Target, the SprT-like protein from Lactobacillales (possibly a single domain of it): MTEQELQRYVEKVSLCYFGRPFLHTALFNRRLKTTGGRYHLKDHHLDFNPDMLTQHGEAVFLGIVKHELCHYHLHLTGQGHRHRDPAFKALLAKTGGLRYAPTTEKQAKLQYQCQDCGTMFHRQKRINTQKYVCGKCRGPLVNIGIDEKSQAQK

Starting design, an 85-residue minibinder: QKYPSFGGMSRDEFMRKMMEQFIEYLEIAEEQGLDPEEALEEFRKYFESVMEQQLGSENEEYGFDDKDEFMEFIERMRAYVRRRQ

Co-folded model of the target and the binder:
Amino acid sequence: MTEQELQRYVEKVSLCYFGRPFLHTALFNRRLKTTGGRYHLKDHHLDFNPDMLTQHGEAVFLGIVKHELCHYHLHLTGQGHRHRDPAFKALLAKTGGLRYAPTTEKQAKLQYQCQDCGTMFHRQKRINTQKYVCGKCRGPLVNIGIDEKSQAQK
Amino acid sequence: QKYPSFGGMSRDEFMRKMMEQFIEYLEIAEEQGLDPEEALEEFRKYFESVMEQQLGSENEEYGFDDKDEFMEFIERMRAYVRRRQ
Repeated sequence: MTEQELQRYVEKVSLCYFGRPFLHTALFNRRLKTTGGRYHLKDHHLDFNPDMLTQHGEAVFLGIVKHELCHYHLHLTGQGHRHRDPAFKALLAKTGGLRYAPTTEKQAKLQYQCQDCGTMFHRQKRINTQKYVCGKCRGPLVNIGIDEKSQAQK
Repeated sequence: QKYPSFGGMSRDEFMRKMMEQFIEYLEIAEEQGLDPEEALEEFRKYFESVMEQQLGSENEEYGFDDKDEFMEFIERMRAYVRRRQ
């Protein structure tokens, strides 16, 4: 997908799922590692991690585009546009956008296990297990390795 | 005249892009079974909200400073809807 094709794609998604025009610039950004995309507050442009499209396919990429368009449309009209804002949560649910980006080849999904209750936790980045504890029982966490089965087939 | 909030786009460029996307939206709305007049009204409300929020009458250098131009553009959209029906 070229950047011209990306621009038209984002414009079409905005019309199809939001009923609203996308009036700014959409770009790919190869420097994004863990992030699927971003909305830039100052100039209103969107940028996207191309690995989301190439490694996870169009359905996942659509969900990421919808996510950034939620920020875009809410911020552009002066509404609550942050992840915690009720308007954002409602619009994300209505349009079917993704809350979190999936794992890419640039980042392996890490597994942690609570030593006390055995609950499994998956993280994209290493956590400080001396500082953070199990959210379920407050027991100690241990890094048990990389989840090789976390990659999606597309 | 240019709109810094829209990447330095001229007024004519902005209006052309808005009309182009409105026309595409009507095709999508018809395929989805939406009433064209309701689609127009929702698009109009959104456009008005964006103009007020981003370009405001108090900032004449960067936005609409004459409601007649906004209303004329809306009438072009209405005329297009009527011609399709």

All structures and binding outcomes here were computed, and none was measured in an assay.

The site centred on the target loop from Gly19 to His24, which presented the nonpolar side chains of Pro21 and Leu23. It was flanked by one target helix carrying Glu11, Leu15 and Cys16 and another carrying His73, Leu76 and Thr77. The binder's N-terminal loop lay against target Leu23 and His24, its first helix ran from target Leu23 toward Cys16, and its second spanned target Pro21 to Gly78. Each candidate was built from, and compared with, the template, meaning the best design up to that point.

## Candidate 1

Phe6Met + Phe43Val + Tyr46Asn rendered the binder far less potent in predicted binding. In the template, binder Phe6 had covered target Leu23 and His24, while Phe43 and Tyr46 met target Pro21, the tyrosine also hydrogen bonding to target His73. The candidate could not be placed reliably. Smaller side chains probably left these surfaces poorly covered, though no replacement could be singled out.

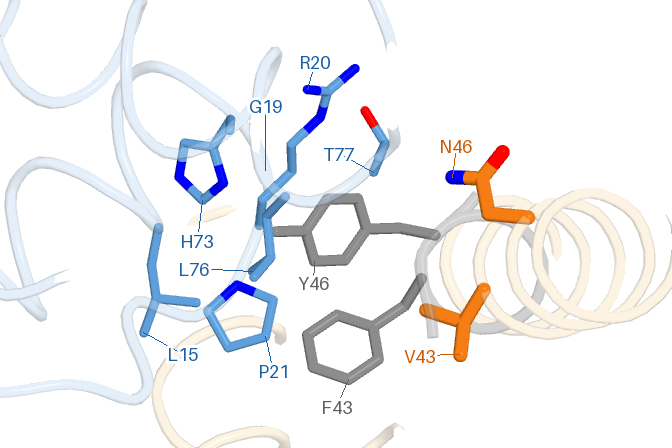
Tyr46Asn and Phe43Val overlaid on the template's pose near target Pro21 and His73, with old side chains gray, new ones orange and target residues blue. Only one of the repeated predictions is pictured each time, with dashes for its possible hydrogen bonds; a bond that most other predictions lack is treated as absent in the text.

## Candidate 2

When Glu24Leu + Glu38Lys + Phe43Ala was introduced into the template, predicted binding was greatly weakened. No dependable complex emerged. Leucine could not keep binder Glu24's salt bridge to target Arg8, and alanine lacked the ring with which Phe43 had reached target Pro21. Binder Glu38 had made no lasting contact.

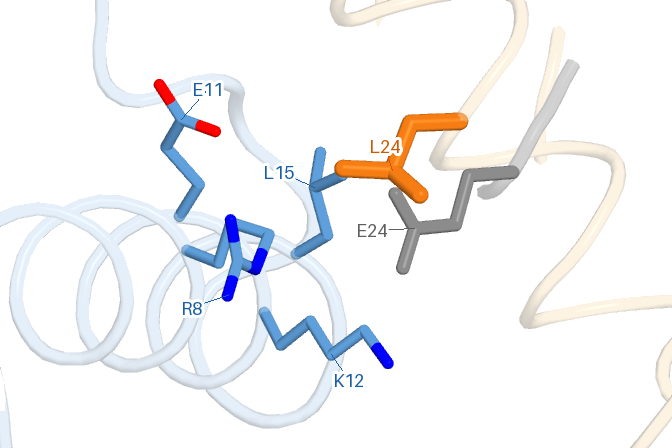
Glu24Leu beside target Arg8 and Leu15.

## Candidate 3

Pro4Lys + Leu34Ile + Gln53His was worth a look, because it improved predicted binding. Binder His53 rested against target Thr77 and Gly78 as glutamine had, and the other replacements made no steady contact. Binder Phe6 took over from Ser5 in forming a backbone hydrogen bond to target His24 and also reached target Leu76, while Met9 met target Leu23. The salt bridge to target Arg8 disappeared. Removing the rigid proline may have let the binder loop settle differently, but this was not isolated. All three replacements were carried forward.

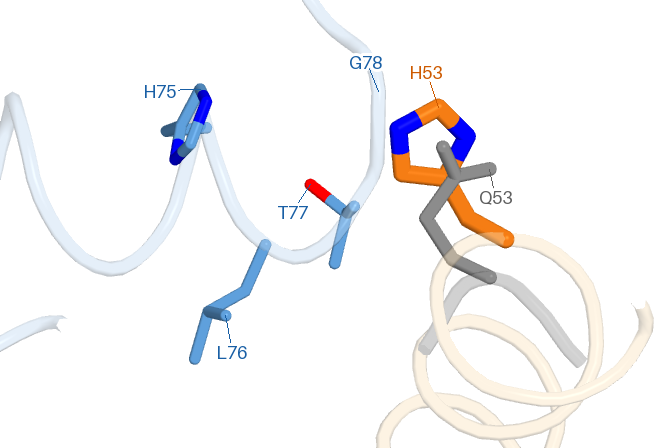
Gln53His beside target Thr77 and Gly78.

## Candidate 4

The Phe14Leu + Glu24Leu form was predicted to grip the target more tightly. Binder Leu24 kept the contact with target Leu15, plausibly a better match for that nonpolar residue than glutamate, while Leu14 only grazed target Leu23, which phenylalanine had covered. Target Glu11 gained a salt bridge from binder Lys17 and a hydrogen bond from Gln21, although the binder loop reverted to its starting contacts. This became the template, suggesting that Glu24Leu had not been the main problem in candidate 2.

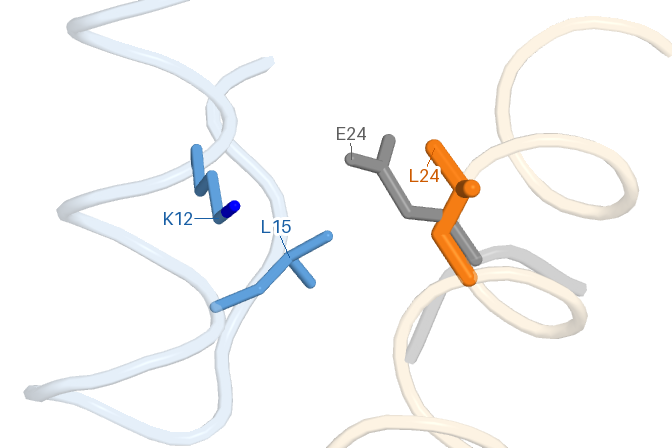
Glu24Leu beside target Lys12 and Leu15.

## Candidate 5

Computationally, the binder carrying Tyr25Glu + Tyr46Val + Phe47Leu bound very unfavorably compared with the template. Its position on the target was uncertain. Glutamate put a charge where binder Tyr25 had lain over target Leu15 and Gly19, and valine could not reproduce Tyr46's hydrogen bond to target His73. Binder Phe47 had no regular target contact but may have supported the fold.

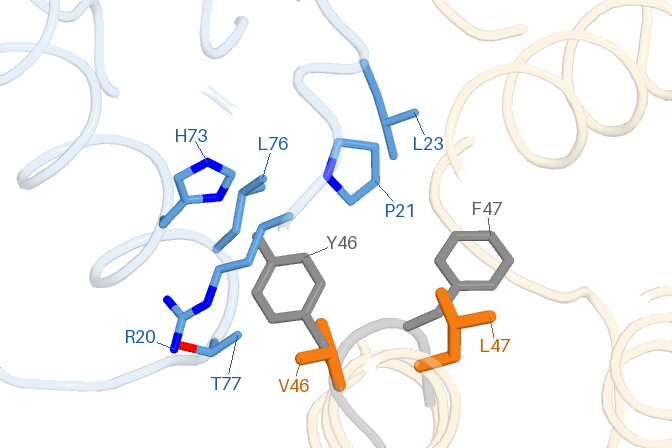
Tyr46Val and Phe47Leu overlaid on the template's pose near target Pro21 and His73.

## Candidate 6

Phe6Glu + Met18Gln + Phe47Met made the binder a far weaker predicted partner. No trustworthy pose was found. Binder Phe6 and Met18 had both covered target Leu23, with Met18 also touching target Pro21. Charged or polar groups are costly to bury and probably suited this greasy patch badly, though the Phe47 replacement may have contributed.

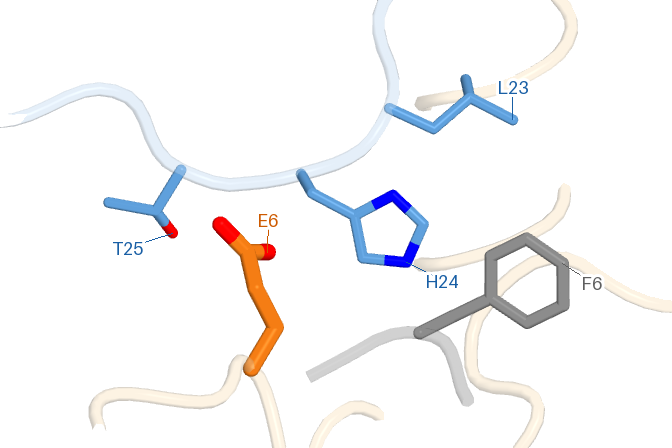
Phe6Glu overlaid on the template's pose near target Leu23 and His24.

## Candidate 7

When Tyr46Gln + His53Tyr + Gln54Trp entered the template, modelled binding fell sharply. Binder Gln46 hydrogen bonded to target Arg20 but gave up the tyrosine's contacts with target Pro21, His73 and Thr77. Binder Tyr53 kept histidine's neighbours, while Trp54 reached target His44 and lost the hydrogen bond to the target Leu76 backbone. Extra aromatic bulk at the edge apparently could not repay these losses.

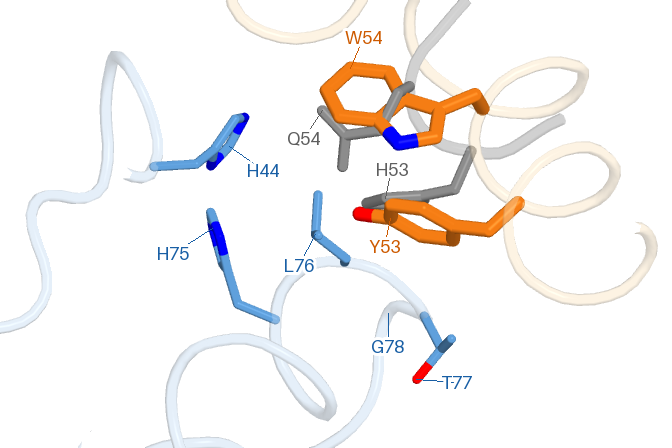
His53Tyr and Gln54Trp near target His44, Leu76 and Thr77.

## Candidate 8

Ser5Gly + Phe6Ser + Gln32Trp was notable for severely impairing predicted binding. The trimmed binder loop only brushed the target, losing its hydrogen bond to target His24 and its cover of Leu23. Binder Trp32 leaned on target Cys16 without glutamine's hydrogen bond to that backbone. Both ends of the interface thus seemed to loosen, and binder Met18 also left target Pro21.

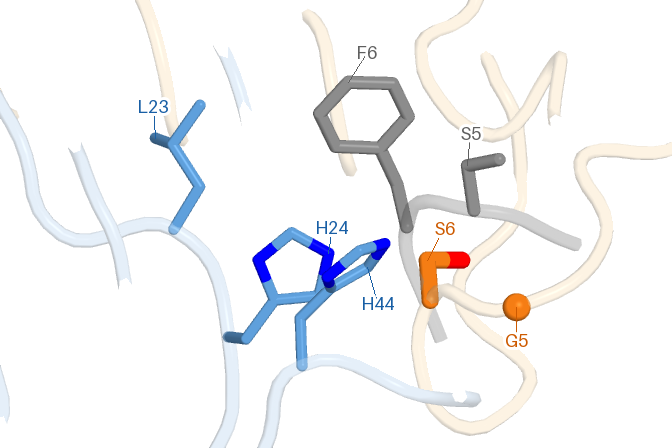
Phe6Ser and Ser5Gly near target Leu23 and His24.

## Candidate 9

The Phe43Ala + Lys45Glu form gripped the target far less tightly in the model. Binder Ala43 no longer reached target Pro21, and Met18 lost that contact too, although binder Phe47 gained it. Position 45 had no steady contact before or after, so the missing ring was the likelier cause, though an effect of the charge reversal remained possible.

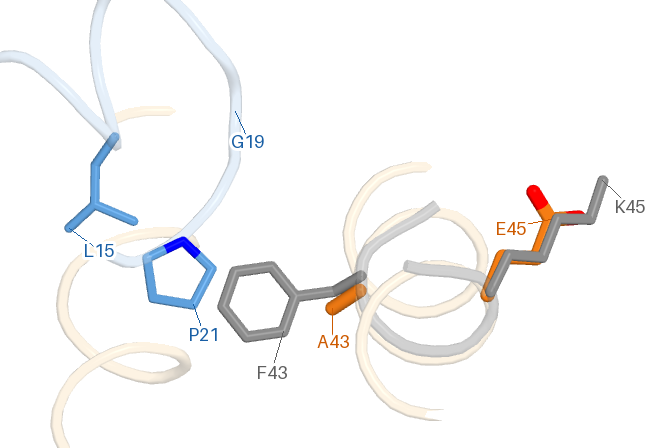
Phe43Ala and Lys45Glu with target Leu15, Gly19 and Pro21.

## Candidate 10

Computationally, the binder with Tyr25Ile + Gln32Asn + Phe43Leu bound much less favorably than the template. It had no well-defined placement. Aliphatic side chains replaced the rings that had covered target Leu15, Gly19 and Pro21, hinting that hydrophobicity alone was insufficient. The shorter asparagine may also have fallen short of the target Cys16 backbone.

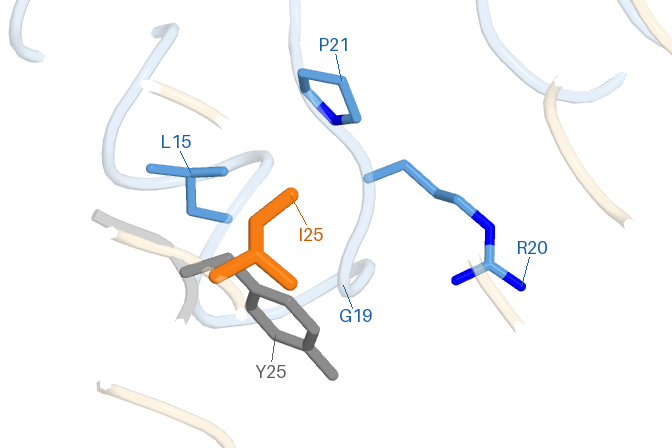
Tyr25Ile near target Leu15 and Gly19.

## Candidate 11

Phe6Thr + Met18Val + Gln21Lys left the binder with far lower predicted potency. The complex was not reliably modelled. Short, branched residues probably could not reach target Leu23 as Phe6 and Met18 had. Lysine might have paired with target Glu11, the hydrogen-bond partner of binder Gln21, but any such benefit did not rescue the set.

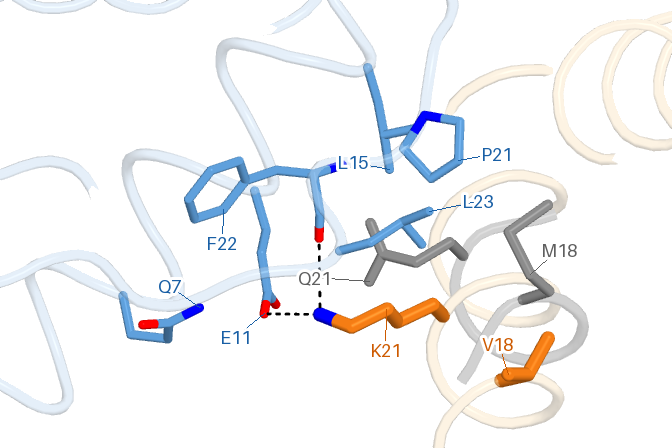
Gln21Lys and Met18Val near target Glu11, Pro21 and Leu23.

## Candidate 12

With Lys17Ala + Gln21Arg + Gln32Thr in the template, computed binding was much weakened. No convincing pose remained. Alanine could not form the salt bridge to target Glu11, and threonine was probably too short for the target Cys16 backbone. Arginine offered a substitute positive charge, but may have been too bulky beside target Pro21.

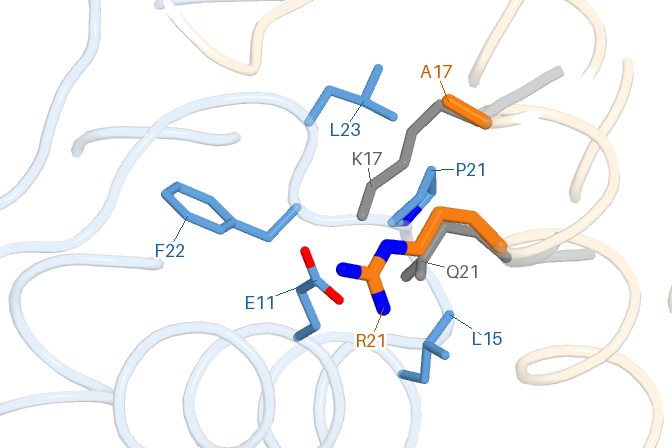
Gln21Arg and Lys17Ala overlaid on the template's pose near target Glu11 and Pro21.

## Candidate 13

Lys17Glu + Gln21Val + Gln54Met deserved a look because it badly impaired predicted binding. The binding mode was unresolved. Glutamate would be expected to repel target Glu11, while the valine and methionine side chains could not donate the hydrogen bonds that the glutamines had made to target Glu11 and Leu76.

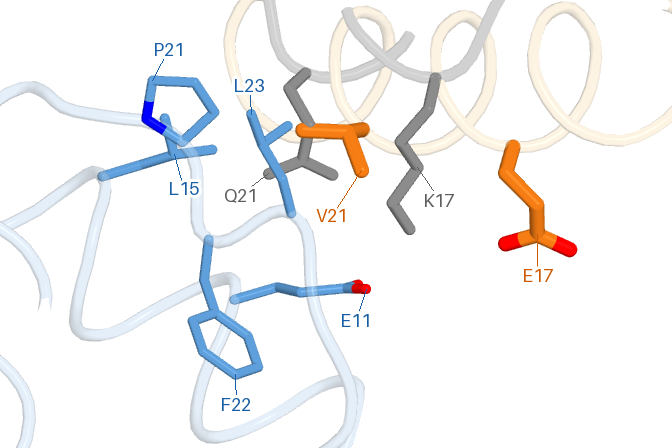
Gln21Val and Lys17Glu near target Glu11 and Pro21.

## Candidate 14

The Phe6Glu + Gly7Ser + Gln54Asp form was predicted to hold the target far more loosely. Binder positions 6 and 7 lost touch with the target, and Ser5's hydrogen bond to target His24 went too, consistent with glutamate being unwelcome on target Leu23. Binder Asp54 still touched target Leu76, but its carboxylate had no hydrogen to donate to that backbone.

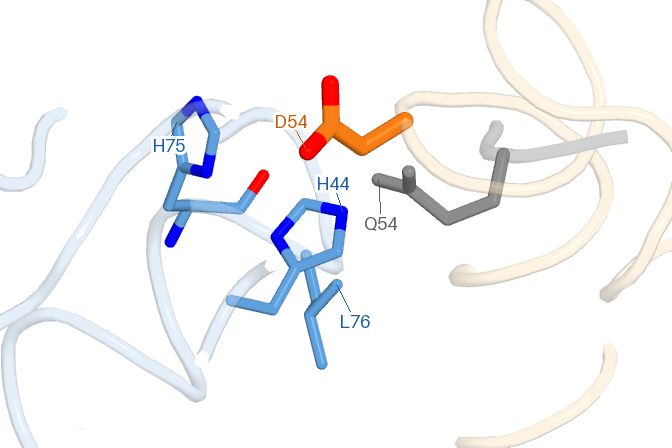
Gln54Asp near target His75 and Leu76.

## Candidate 15

In the computation, the binder carrying Leu14Ala + Leu24Val + Val50Ile compared very poorly with the template. Binder Ala14 lost a marginal contact with target Leu23, Val24 still met target Leu15, and Ile50 skimmed target Leu76 and Thr77 as before. Binder Gln21 switched its hydrogen bond from target Glu11 to the target Phe22 backbone. These modest shifts did not explain so large a drop.

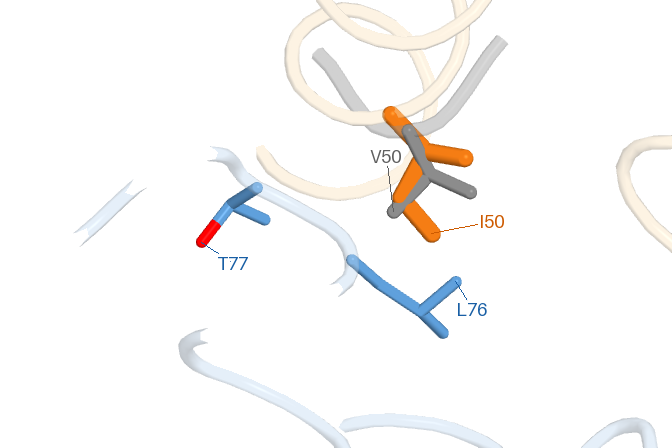
Val50Ile near target Leu76 and Thr77.

## Candidate 16

Ser5Lys + Phe6Leu + Tyr46Ala rendered the binder much less potent by prediction. It could not be positioned with confidence. Alanine removed the ring and hydroxyl that had spanned target Arg20, Pro21, His73 and Thr77. That was a plausible cause, although the loop replacements beside target His24 could have shared the blame.

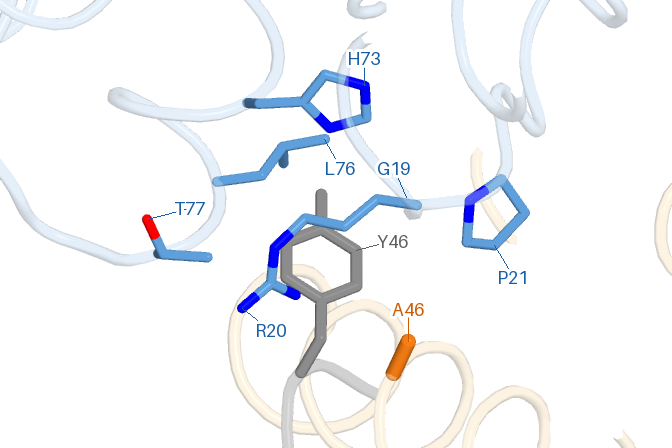
Tyr46Ala near target Arg20, Pro21, His73 and Thr77.

## Candidate 17

When Ile28Val + Ser49Ala + Glu52Arg was introduced, predicted binding improved. Binder Val28 kept target Leu15 and Cys16 and added Lys12, while Ala49 settled against target Thr77, which serine had only grazed. Binder Arg52, like glutamate, made no steady contact. As in candidate 3, binder Phe6 took over the bond to target His24 and reached Leu76, and binder Met9 met target Leu23. Small nonpolar residues may have allowed closer seating, and alanine favors helices, but the contributions were not separated. This became the template.

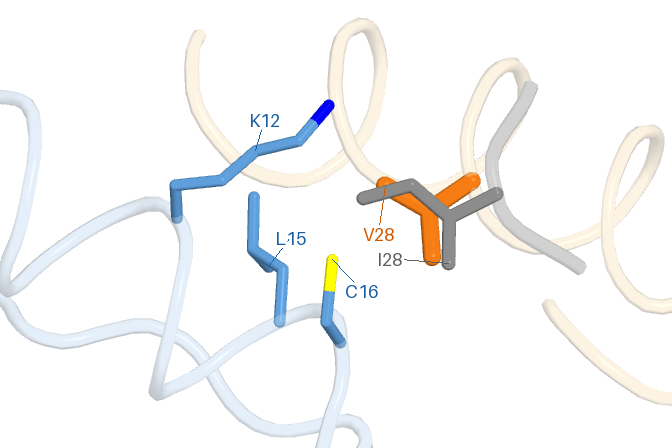
Ile28Val near target Lys12, Leu15 and Cys16.

## Candidate 18

The Asp35Ser + Gly56Ser + Phe73Leu form was predicted to grip the target about as tightly as the template. These positions, in the binder's loops and third helix, had no lasting target contact either way. Binder Gln54 lost its hydrogen bond to the target His75 backbone and its packing against target Leu76 at no evident cost. The replacements were not kept.

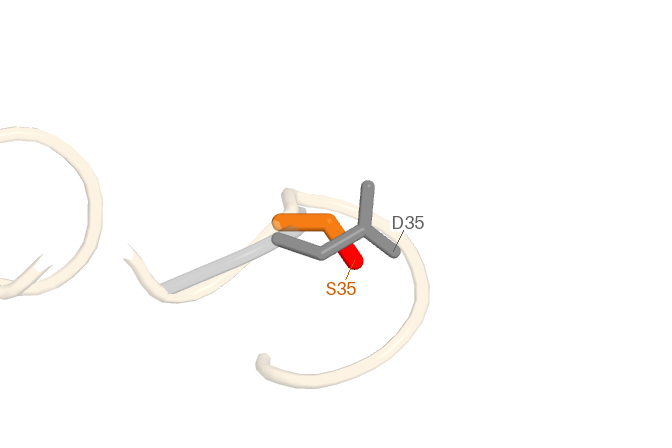
Asp35Ser, with no target residue close enough to draw.

## The resulting design

Candidate 17 was the best overall, with a confidently modelled interface and far better predicted binding than the start. It carried Pro4Lys + Phe14Leu + Glu24Leu + Ile28Val + Leu34Ile + Ser49Ala + Glu52Arg + Gln53His.

Final sequence: QKYKSFGGMSRDELMRKMMEQFILYLEVAEEQGIDPEEALEEFRKYFEAVMRHQLGSENEEYGFDDKDEFMEFIERMRAYVRRRQ

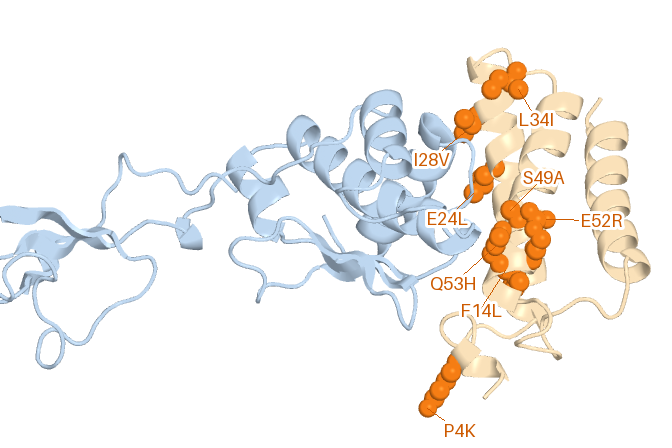
The final complex, with the target pale blue, the binder pale orange and side chains that differ from the start as orange spheres.

## What the target wants

Because replacements always came in groups, each position's preference is an inference. The predictions favored aromatic and long nonpolar binder side chains around target Pro21 and Leu23: Phe6, Met18, Phe43 and Tyr46, the last also hydrogen bonding to target His73. Over target Leu15 they favored binder Tyr25 with nonpolar Leu24 and Val28, and beside target Thr77, binder Ala49 and His53. The preferred polar contacts ran from binder Lys17 and Gln21 to target Glu11, and from binder Gln32 and Gln54 to the target backbone at Cys16 and Leu76.

The predictions argued against removing the rings at binder positions 6, 25, 43 and 46, placing acids at 6, 17, 25 or 54, and replacing Gln21, Gln32 or Gln54. They favored keeping that framework intact and making modest adjustments around its edge.